How does a small protein grip a surface where greasy side chains lie among charged ones? Covering hydrocarbon releases ordered water, but covering a polar group strips away water that the partner must somehow replace. That is the problem posed by a site of strands, loops and a bit of helix on a LysM/phospholipid-binding domain protein from an unclassified Oxalobacteraceae bacterium. Every structure and binding effect described here is computed, and none is measured.

The target, possibly one domain of the full protein, is: MRVISFRNDAGDQLVDWTSAAASTPDDIHRLEREMEQALVDLLQRRQLASADLVIAFDSGTATVTLAGPVADQTLREKIILSCGNVQGVCLVVDLLDVPPSMHSRLYTVRAGDTLSSIAVSVYGDASQYRRIFEANQPMLSDPAQVYPGLMLRLPA

The starting design, a 66-residue minibinder, is: PITFKEAIELFKEFLERKSKKSNGYGFKPDFDLDNEIDRSALKVYVKMKEKQGEKFSFTEEEKKLL

Co-folded model of the target and the binder:
């Protein structure tokens, strides 16, 4: 089973969990359903959703589980990163089904990183920052929109 | 209808196929019913299969595990 770790303090804020410690189990389950719907809505806005996609969130383990058929590896990786780069998500369990393919390298942004500095480090060429940016659209809308803890896919 | 034991075996086969499709990249081969993440993954697999038209026959105790 493929499990990918994310920083839970980085990425989009979809549901505010700050009051969850005082909440009843029913309130926690309601927030979990809200998180799941927010993830669906996020993927729809990014044109990554399909009717066959199944998403579940467990707040106790801070885990998003993704299942269903996906057309290709690029789309699979974009779905995973969109859901994992969300505040409150520590783990993504990848049950998505794609044709056999090669995977992209994953990289977690560190303090002081820019896409250009990552491109120098990985490809030896700062101009390759555009390739990294395009590989992470639509999650990234701006090449300067990288923050510590954000996970990126690095094209080969 | 698919029983709980059969569902676990089908899920293990599904995980094995995913491992082959990714040449073993990131594959965790063991399913452990005592592992909370593994149980949650099985639950989602079942939900996916129900959405595709499969029927499952779990006892109330088995449903509580998921």
């Amino acid at each position: 089973m493929r499990v990918i770790s994310f920083r839970n303090d980085a990425g989009d804020q979809l549901v505010d969990w700050t009051s969850a410690a005082a909440s009843t189990p029913d309130d926690i389950h309601r927030l979990e359903r809200e998180m799941e719907q927010a993830l669906v809505d996020l993927l729809q806005r990014r044109q990554l959703a399909s009717a066959d996609l199944v998403i579940a969130f467990d707040s106790g383990t801070a885990t998003v589980t993704l299942a269903g058929p996906v057309a290709d590896q690029t789309l699979r990786e974009k779905i995973i990163l969109s859901c994992g780069n969300v505040q409150g998500v520590c783990l993504v369990v990848d049950l998505l089904d794609v044709p056999p393919s090669m995977h992209s390298r994953l990289y977690t942004v560190r303090a002081g990183d820019t896409l250009s500095s990552i491109a120098v480090s990985v490809y030896g060429d700062a101009s390759q920052y555009r390739r990294i940016f395009e590989a992470n659209q639509p999650m990234l809308s701006d090449p300067a929109q990288v923050y510590p803890g954000l996970m990126l896919r690095l094209p080969a | 209808p698919i029983t709980f034991k059969e569902a676990i075996e089908l899920f293990k086969e599904f995980l094995e196929r995913k491992s082959k499709k990714s040449n073993g990249y990131g594959f965790k081969p063991d399913f452990d019913l005592d592992n909370e993440i593994d149980r949650s993954a099985l639950k989602v697999y079942v939900k996916m299969k129900e959405k595709q038209g499969e029927k499952f026959s779990f006892t109330e105790e088995e449903k509580k595990l998921l």

The binder meets the target with two helices and the loop between them. Each trial mutates the best design so far, initially this one, and is judged against it.

True or false: with K51V/Q52L, the binder no longer binds as well as the starting design. True, and the predicted loss is large. In the binder's second helix, K51 hydrogen-bonds to the backbone of target A51 and L53, while Q52 only grazes target P69. The variant has no reliable modelled placement, so its contacts cannot be read. Valine cannot donate a side-chain hydrogen bond, which is a plausible cause, but the two mutations come together and the blame cannot be divided.

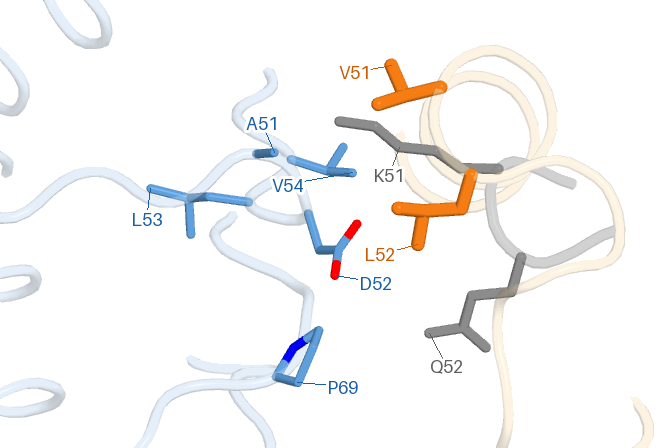
K51V/Q52L beside target A51, L53 and P69, with old side chains in gray, new ones in orange and target residues in blue. Each close-up shows one of several predicted models, with close polar atoms joined by dashes; only those that persist from model to model count as bonds in the text.

Say whether K47R hurts or helps binding. Neither: the prediction is about the same. K47, also in the second helix, brushes target V54, and arginine rests against it more fully. Both side chains are long and positive, and the extra contact apparently counts for little. The starting design stays.

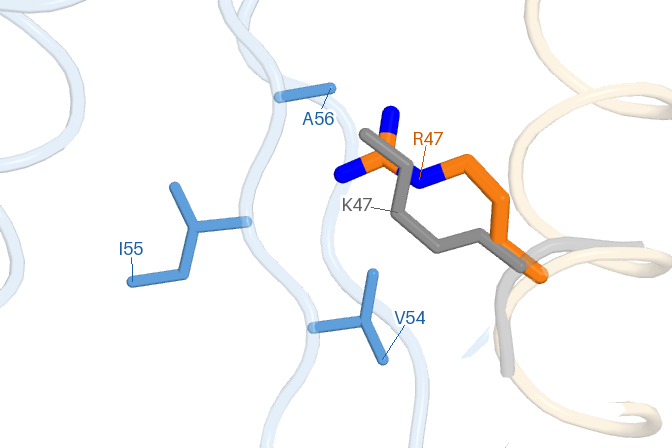
K47R near target V54, I55 and A56.

Is the L15F/A41T variant a poorer binder than the starting design? Yes, it is predicted to be much poorer. Binder L15 in the first helix and A41 in the second both lie against target M1. Each replacement is bulkier, and threonine also brings a hydroxyl. No dependable bound arrangement emerges. Crowding around the methionine is a reasonable guess, though either mutation could be responsible.

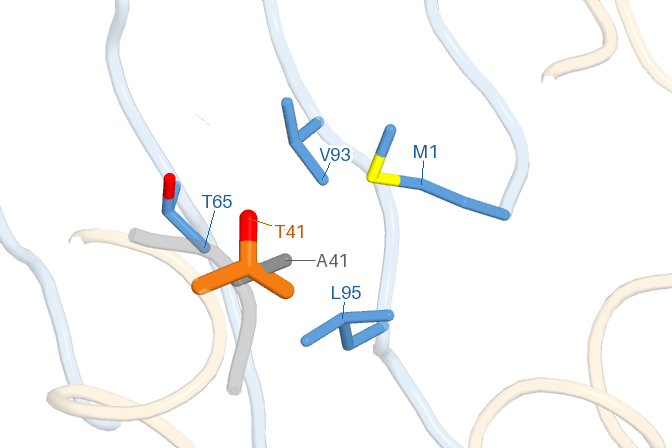
A41T near target M1, T65, V93 and L95.

Would you keep the F11L variant or drop it? Drop it, since predicted binding suffers. F11 in the binder's first helix presses on target L95, and with leucine the complex cannot be placed with any certainty. Leucine is still hydrophobic, but it is smaller and lacks a flat ring, so it may leave this spot underfilled.

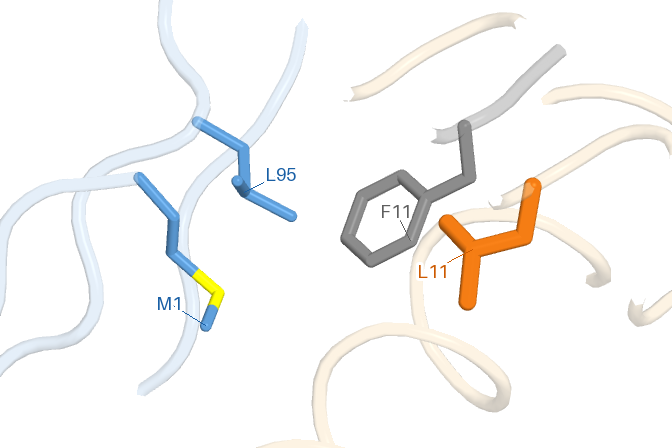
F11L near target M1 and L95.

Should you worry that K18M might wreck binding? No, it is predicted to enhance it greatly. K18 in the first helix forms a salt bridge with target D94, leans on L95 and hydrogen-bonds to the backbone of L96, but it also sits close to the positive R76. Methionine gives up these interactions and nestles against target L96 and D97. Elsewhere, binder I37 gains contact with target L91, while binder K21 loses its hydrogen bond to the V98 backbone.

The likely lesson is that a salt bridge need not pay for its surroundings. Methionine offers similar reach without repelling R76 or needing to shed water from a charge. K18M is carried forward.

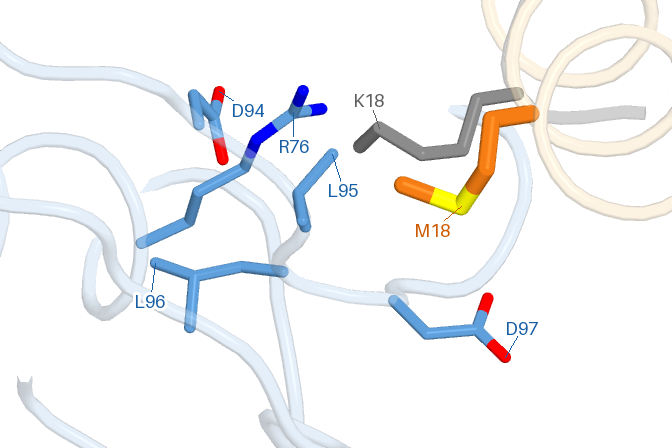
K18M among target R76, D94, L95, L96 and D97.

Suppose someone swaps in V44A. Would that be an upgrade? No, it is a predicted downgrade. V44 in the binder's second helix covers target V54 and T65 on neighbouring strands, whereas alanine reaches only T65. Other contacts shift too: binder F27 meets target R2, binder K47 pairs with target E36, and binder K43 comes near the like-charged target R33. Losing valine's branches probably loosens the fit against the strands.

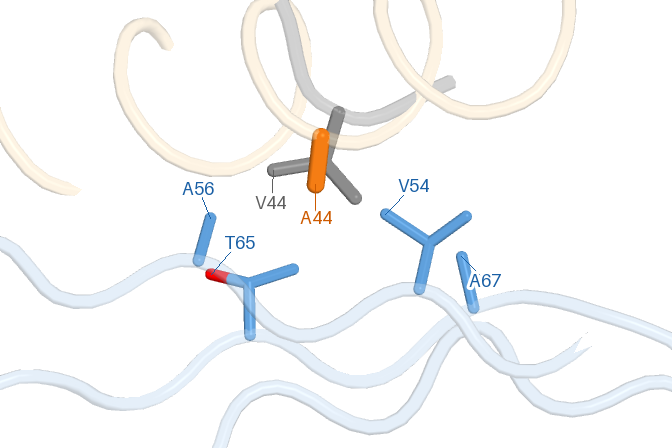
V44A facing target V54, A56, T65 and A67.

True or false: with D38W, the binder no longer binds as well as the best design so far. True, and by a wide predicted margin. D38 in the second helix lies against target M1. Tryptophan does too, but binder F27 loses its own contact with that methionine. The big ring may displace its neighbours, although the contacts hardly account for so large a loss.

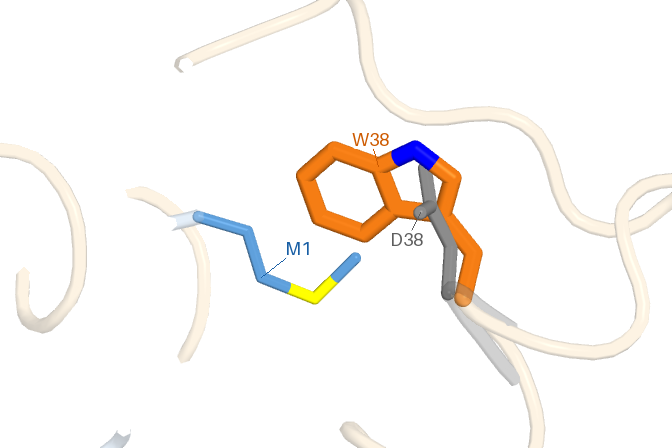
D38W beside target M1.

Say whether V44S hurts or helps binding. It hurts badly, according to the prediction. Where binder V44 sits on target V54 and T65, serine leaves no trustworthy model of the complex. It is small like alanine and polar as well, so it plausibly combines lost packing with a hydroxyl that is costly to bury.

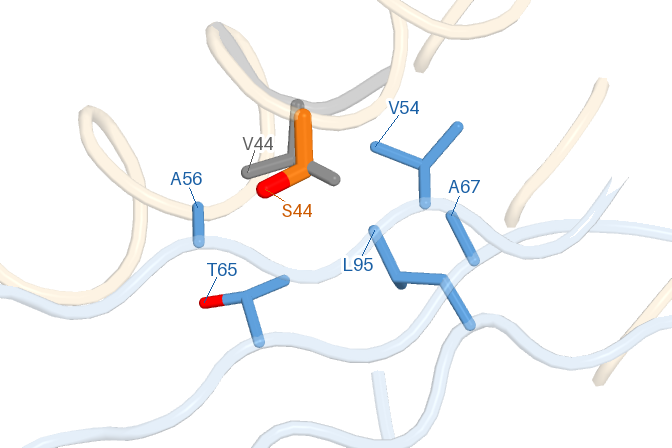
V44S facing target V54, T65 and L95.

Is the F11L variant a poorer binder now that the design carries M18? Yes, it is again predicted to be poorer. This time the contacts can be read: phenylalanine rests on target L95, but leucine holds no lasting contact with the target. Binder F14 also leaves L95, and binder F27 and K28 let go of target M1. New contacts form, from binder G26 to the M1 backbone and from binder I37 and S40 to target T63 and T65, without making up the difference. The ring at position 11 seems to help seat its neighbours.

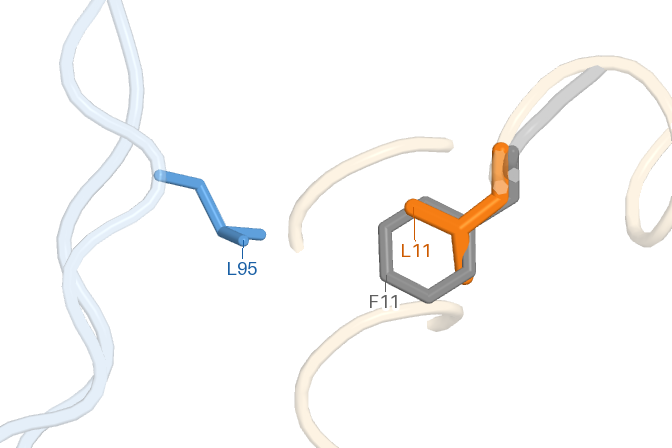
F11L beside target L95.

Would you keep the S22N variant or drop it? Keep it, because predicted binding improves. S22, at the end of the binder's first helix, has no consistent partner on the target. Asparagine hydrogen-bonds to target R76 and H103 and lies against the histidine. Binder K21 also regains its bond to the V98 backbone, and binder F27 meets target R2. The longer, neutral amide can both donate and accept hydrogen bonds, which probably suits this polar corner. S22N joins K18M in the best design so far.

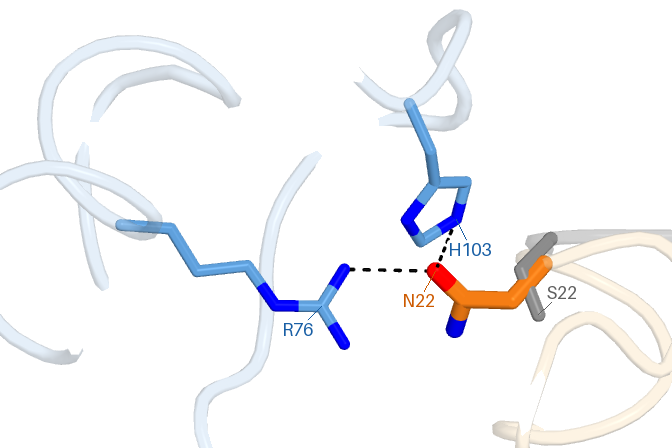
S22N beside target R76 and H103.

Is there reason to fear that S40N/K47R might wreck binding? No, the pair is expected to enhance it. In the second helix, binder S40 has no regular target contact, while N40 settles against target D58. Binder K47, which in this design rests on target V54, becomes an arginine that only skims V54, I55 and A56. Binder F27 also gains contact with target H103. The earlier indifference to K47R makes N40 a tempting explanation, but that trial used a different background and S40N is never tried alone. Both mutations are carried forward and share the credit.

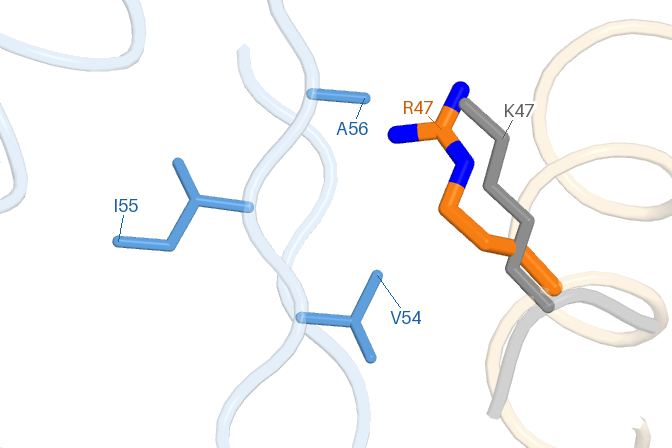
K47R alongside target V54, I55 and A56.

Suppose someone swaps in N22F. Would that be an upgrade? No, the prediction is a steep downgrade. Binder N22 hydrogen-bonds to target R76 and H103, whereas phenylalanine lies against R2, R76 and V98 and cannot supply those bonds. Binder F27 loses target H103 and binder N40 loses target D58, although binder G26 gains a backbone bond to target V3 and binder K28 leans on M1. Taken with the serine result, this suggests that position 22 needs a polar group with enough reach, and that bulk is no substitute.

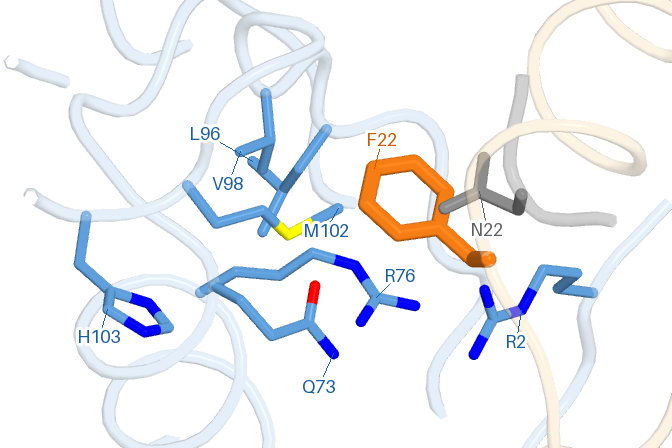
N22F among target R2, R76, V98 and H103.

True or false: with Y25N, the binder no longer binds as well as the best design so far. True, it is predicted to bind less well. Y25 in the binder's loop lies against target H103. Asparagine scarcely reaches it, and binder F27 loses the histidine too. A broad aromatic face probably covers the histidine ring in a way that a short amide cannot.

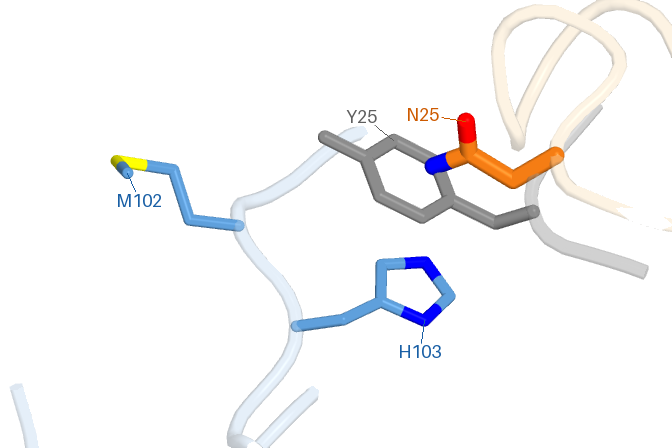
Y25N near target M102 and H103.

Say whether F11Y hurts or helps binding. It hurts the computed binding. Tyrosine keeps the contact that binder F11 makes with target L95, yet binder D38 and A41 come away from target M1, and binder F27 from H103. The added hydroxyl may be awkward to accommodate here and may nudge the helices out of place. With leucine also unfavourable, both shape and a nonpolar tip appear to matter.

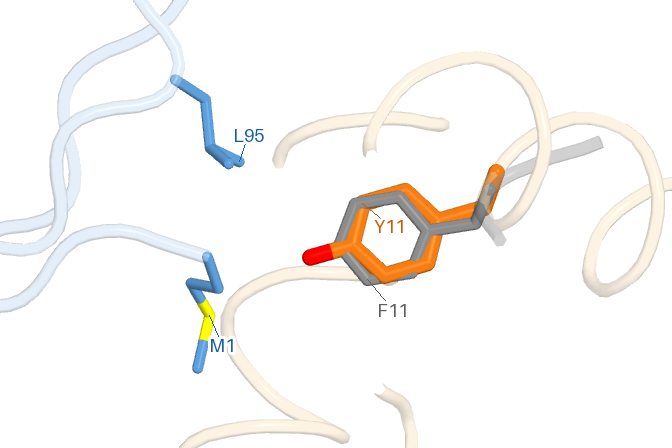
F11Y near target M1 and L95.

Is the V44A variant a poorer binder when made on the present best design? Yes, and the predicted drop is now large. Here valine and alanine both touch target T65, so the local contacts do not explain it. Farther off, binder N22 loses its hydrogen bond to target H103 and binder F27 slips off the same residue, while binder K28 gains contact with target M1. Valine may act as a spacer that sets the angle of the whole binder.

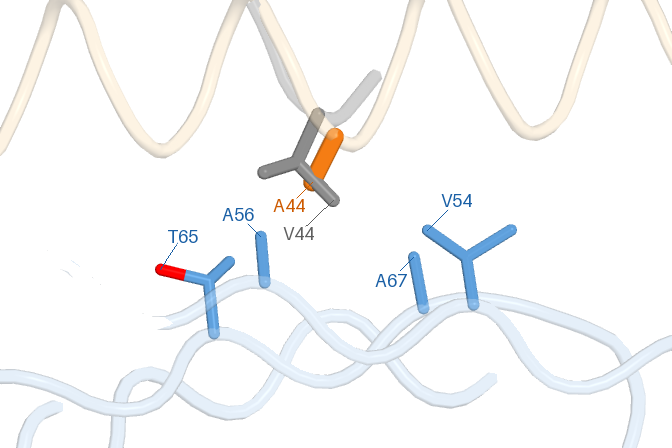
V44A opposite target V54, A56, T65 and A67.

Would you keep the F27T variant or drop it? Drop it, as binding is predicted to suffer. From the binder's loop, F27 lies against target R2, R76, D94 and H103, while threonine merely brushes M1. Binder N22 loses its hydrogen bond to H103, and binder K28 its backbone bond to M1. An aromatic face can sit well against arginine and histidine, and threonine is probably too small to span them.

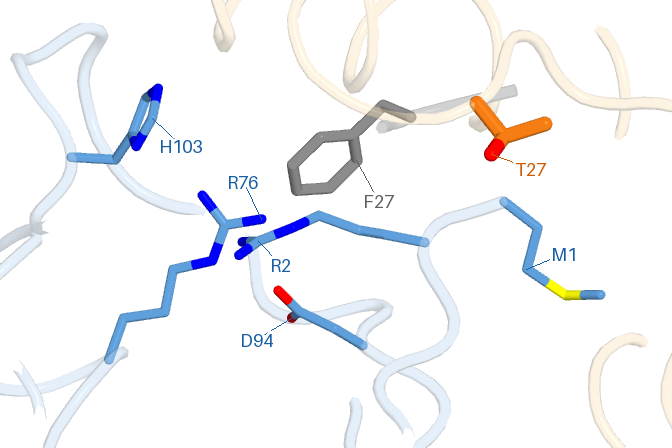
F27T among target M1, R2, R76, D94 and H103.

The best design overall carries K18M, S22N, S40N and K47R. It is predicted to bind far better than the start, and its interface is modelled with confidence.

Its sequence is: PITFKEAIELFKEFLERMSKKNNGYGFKPDFDLDNEIDRNALKVYVRMKEKQGEKFSFTEEEKKLL

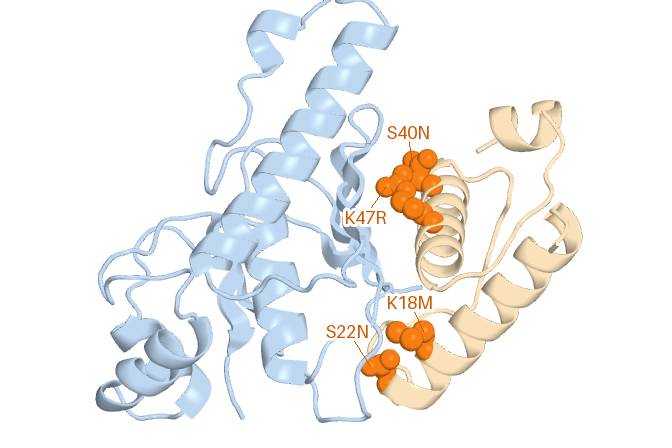
The final complex, with the target in pale blue, the binder in pale orange and the side chains that differ from the start as orange spheres.

What, then, does this target want? The predictions favor closely fitted packing around target L95 and M1 and across the strands. That means phenylalanine at binder position 11, with F14 beside it, and valine at 44. They also favor leaving binder L15, D38 and A41 as they are around M1, where the bulkier variants fare poorly.

Near target R76 and H103, the predictions favor uncharged side chains: methionine at binder position 18, a hydrogen-bonding asparagine at 22, and aromatic rings at 25 and 27. Binder K21 and K51 supply hydrogen bonds to the target's backbone, and K21 also pairs with target D97, though neither is tested alone. N40 with R47 is favored as a pair, and position 47 appears to accept either lysine or arginine.

The things to avoid, by the same predictions, are a positive charge at binder position 18, leucine or tyrosine at 11, a small or polar residue at 44, a large ring at 22 or 38, and short side chains in place of the loop's aromatics.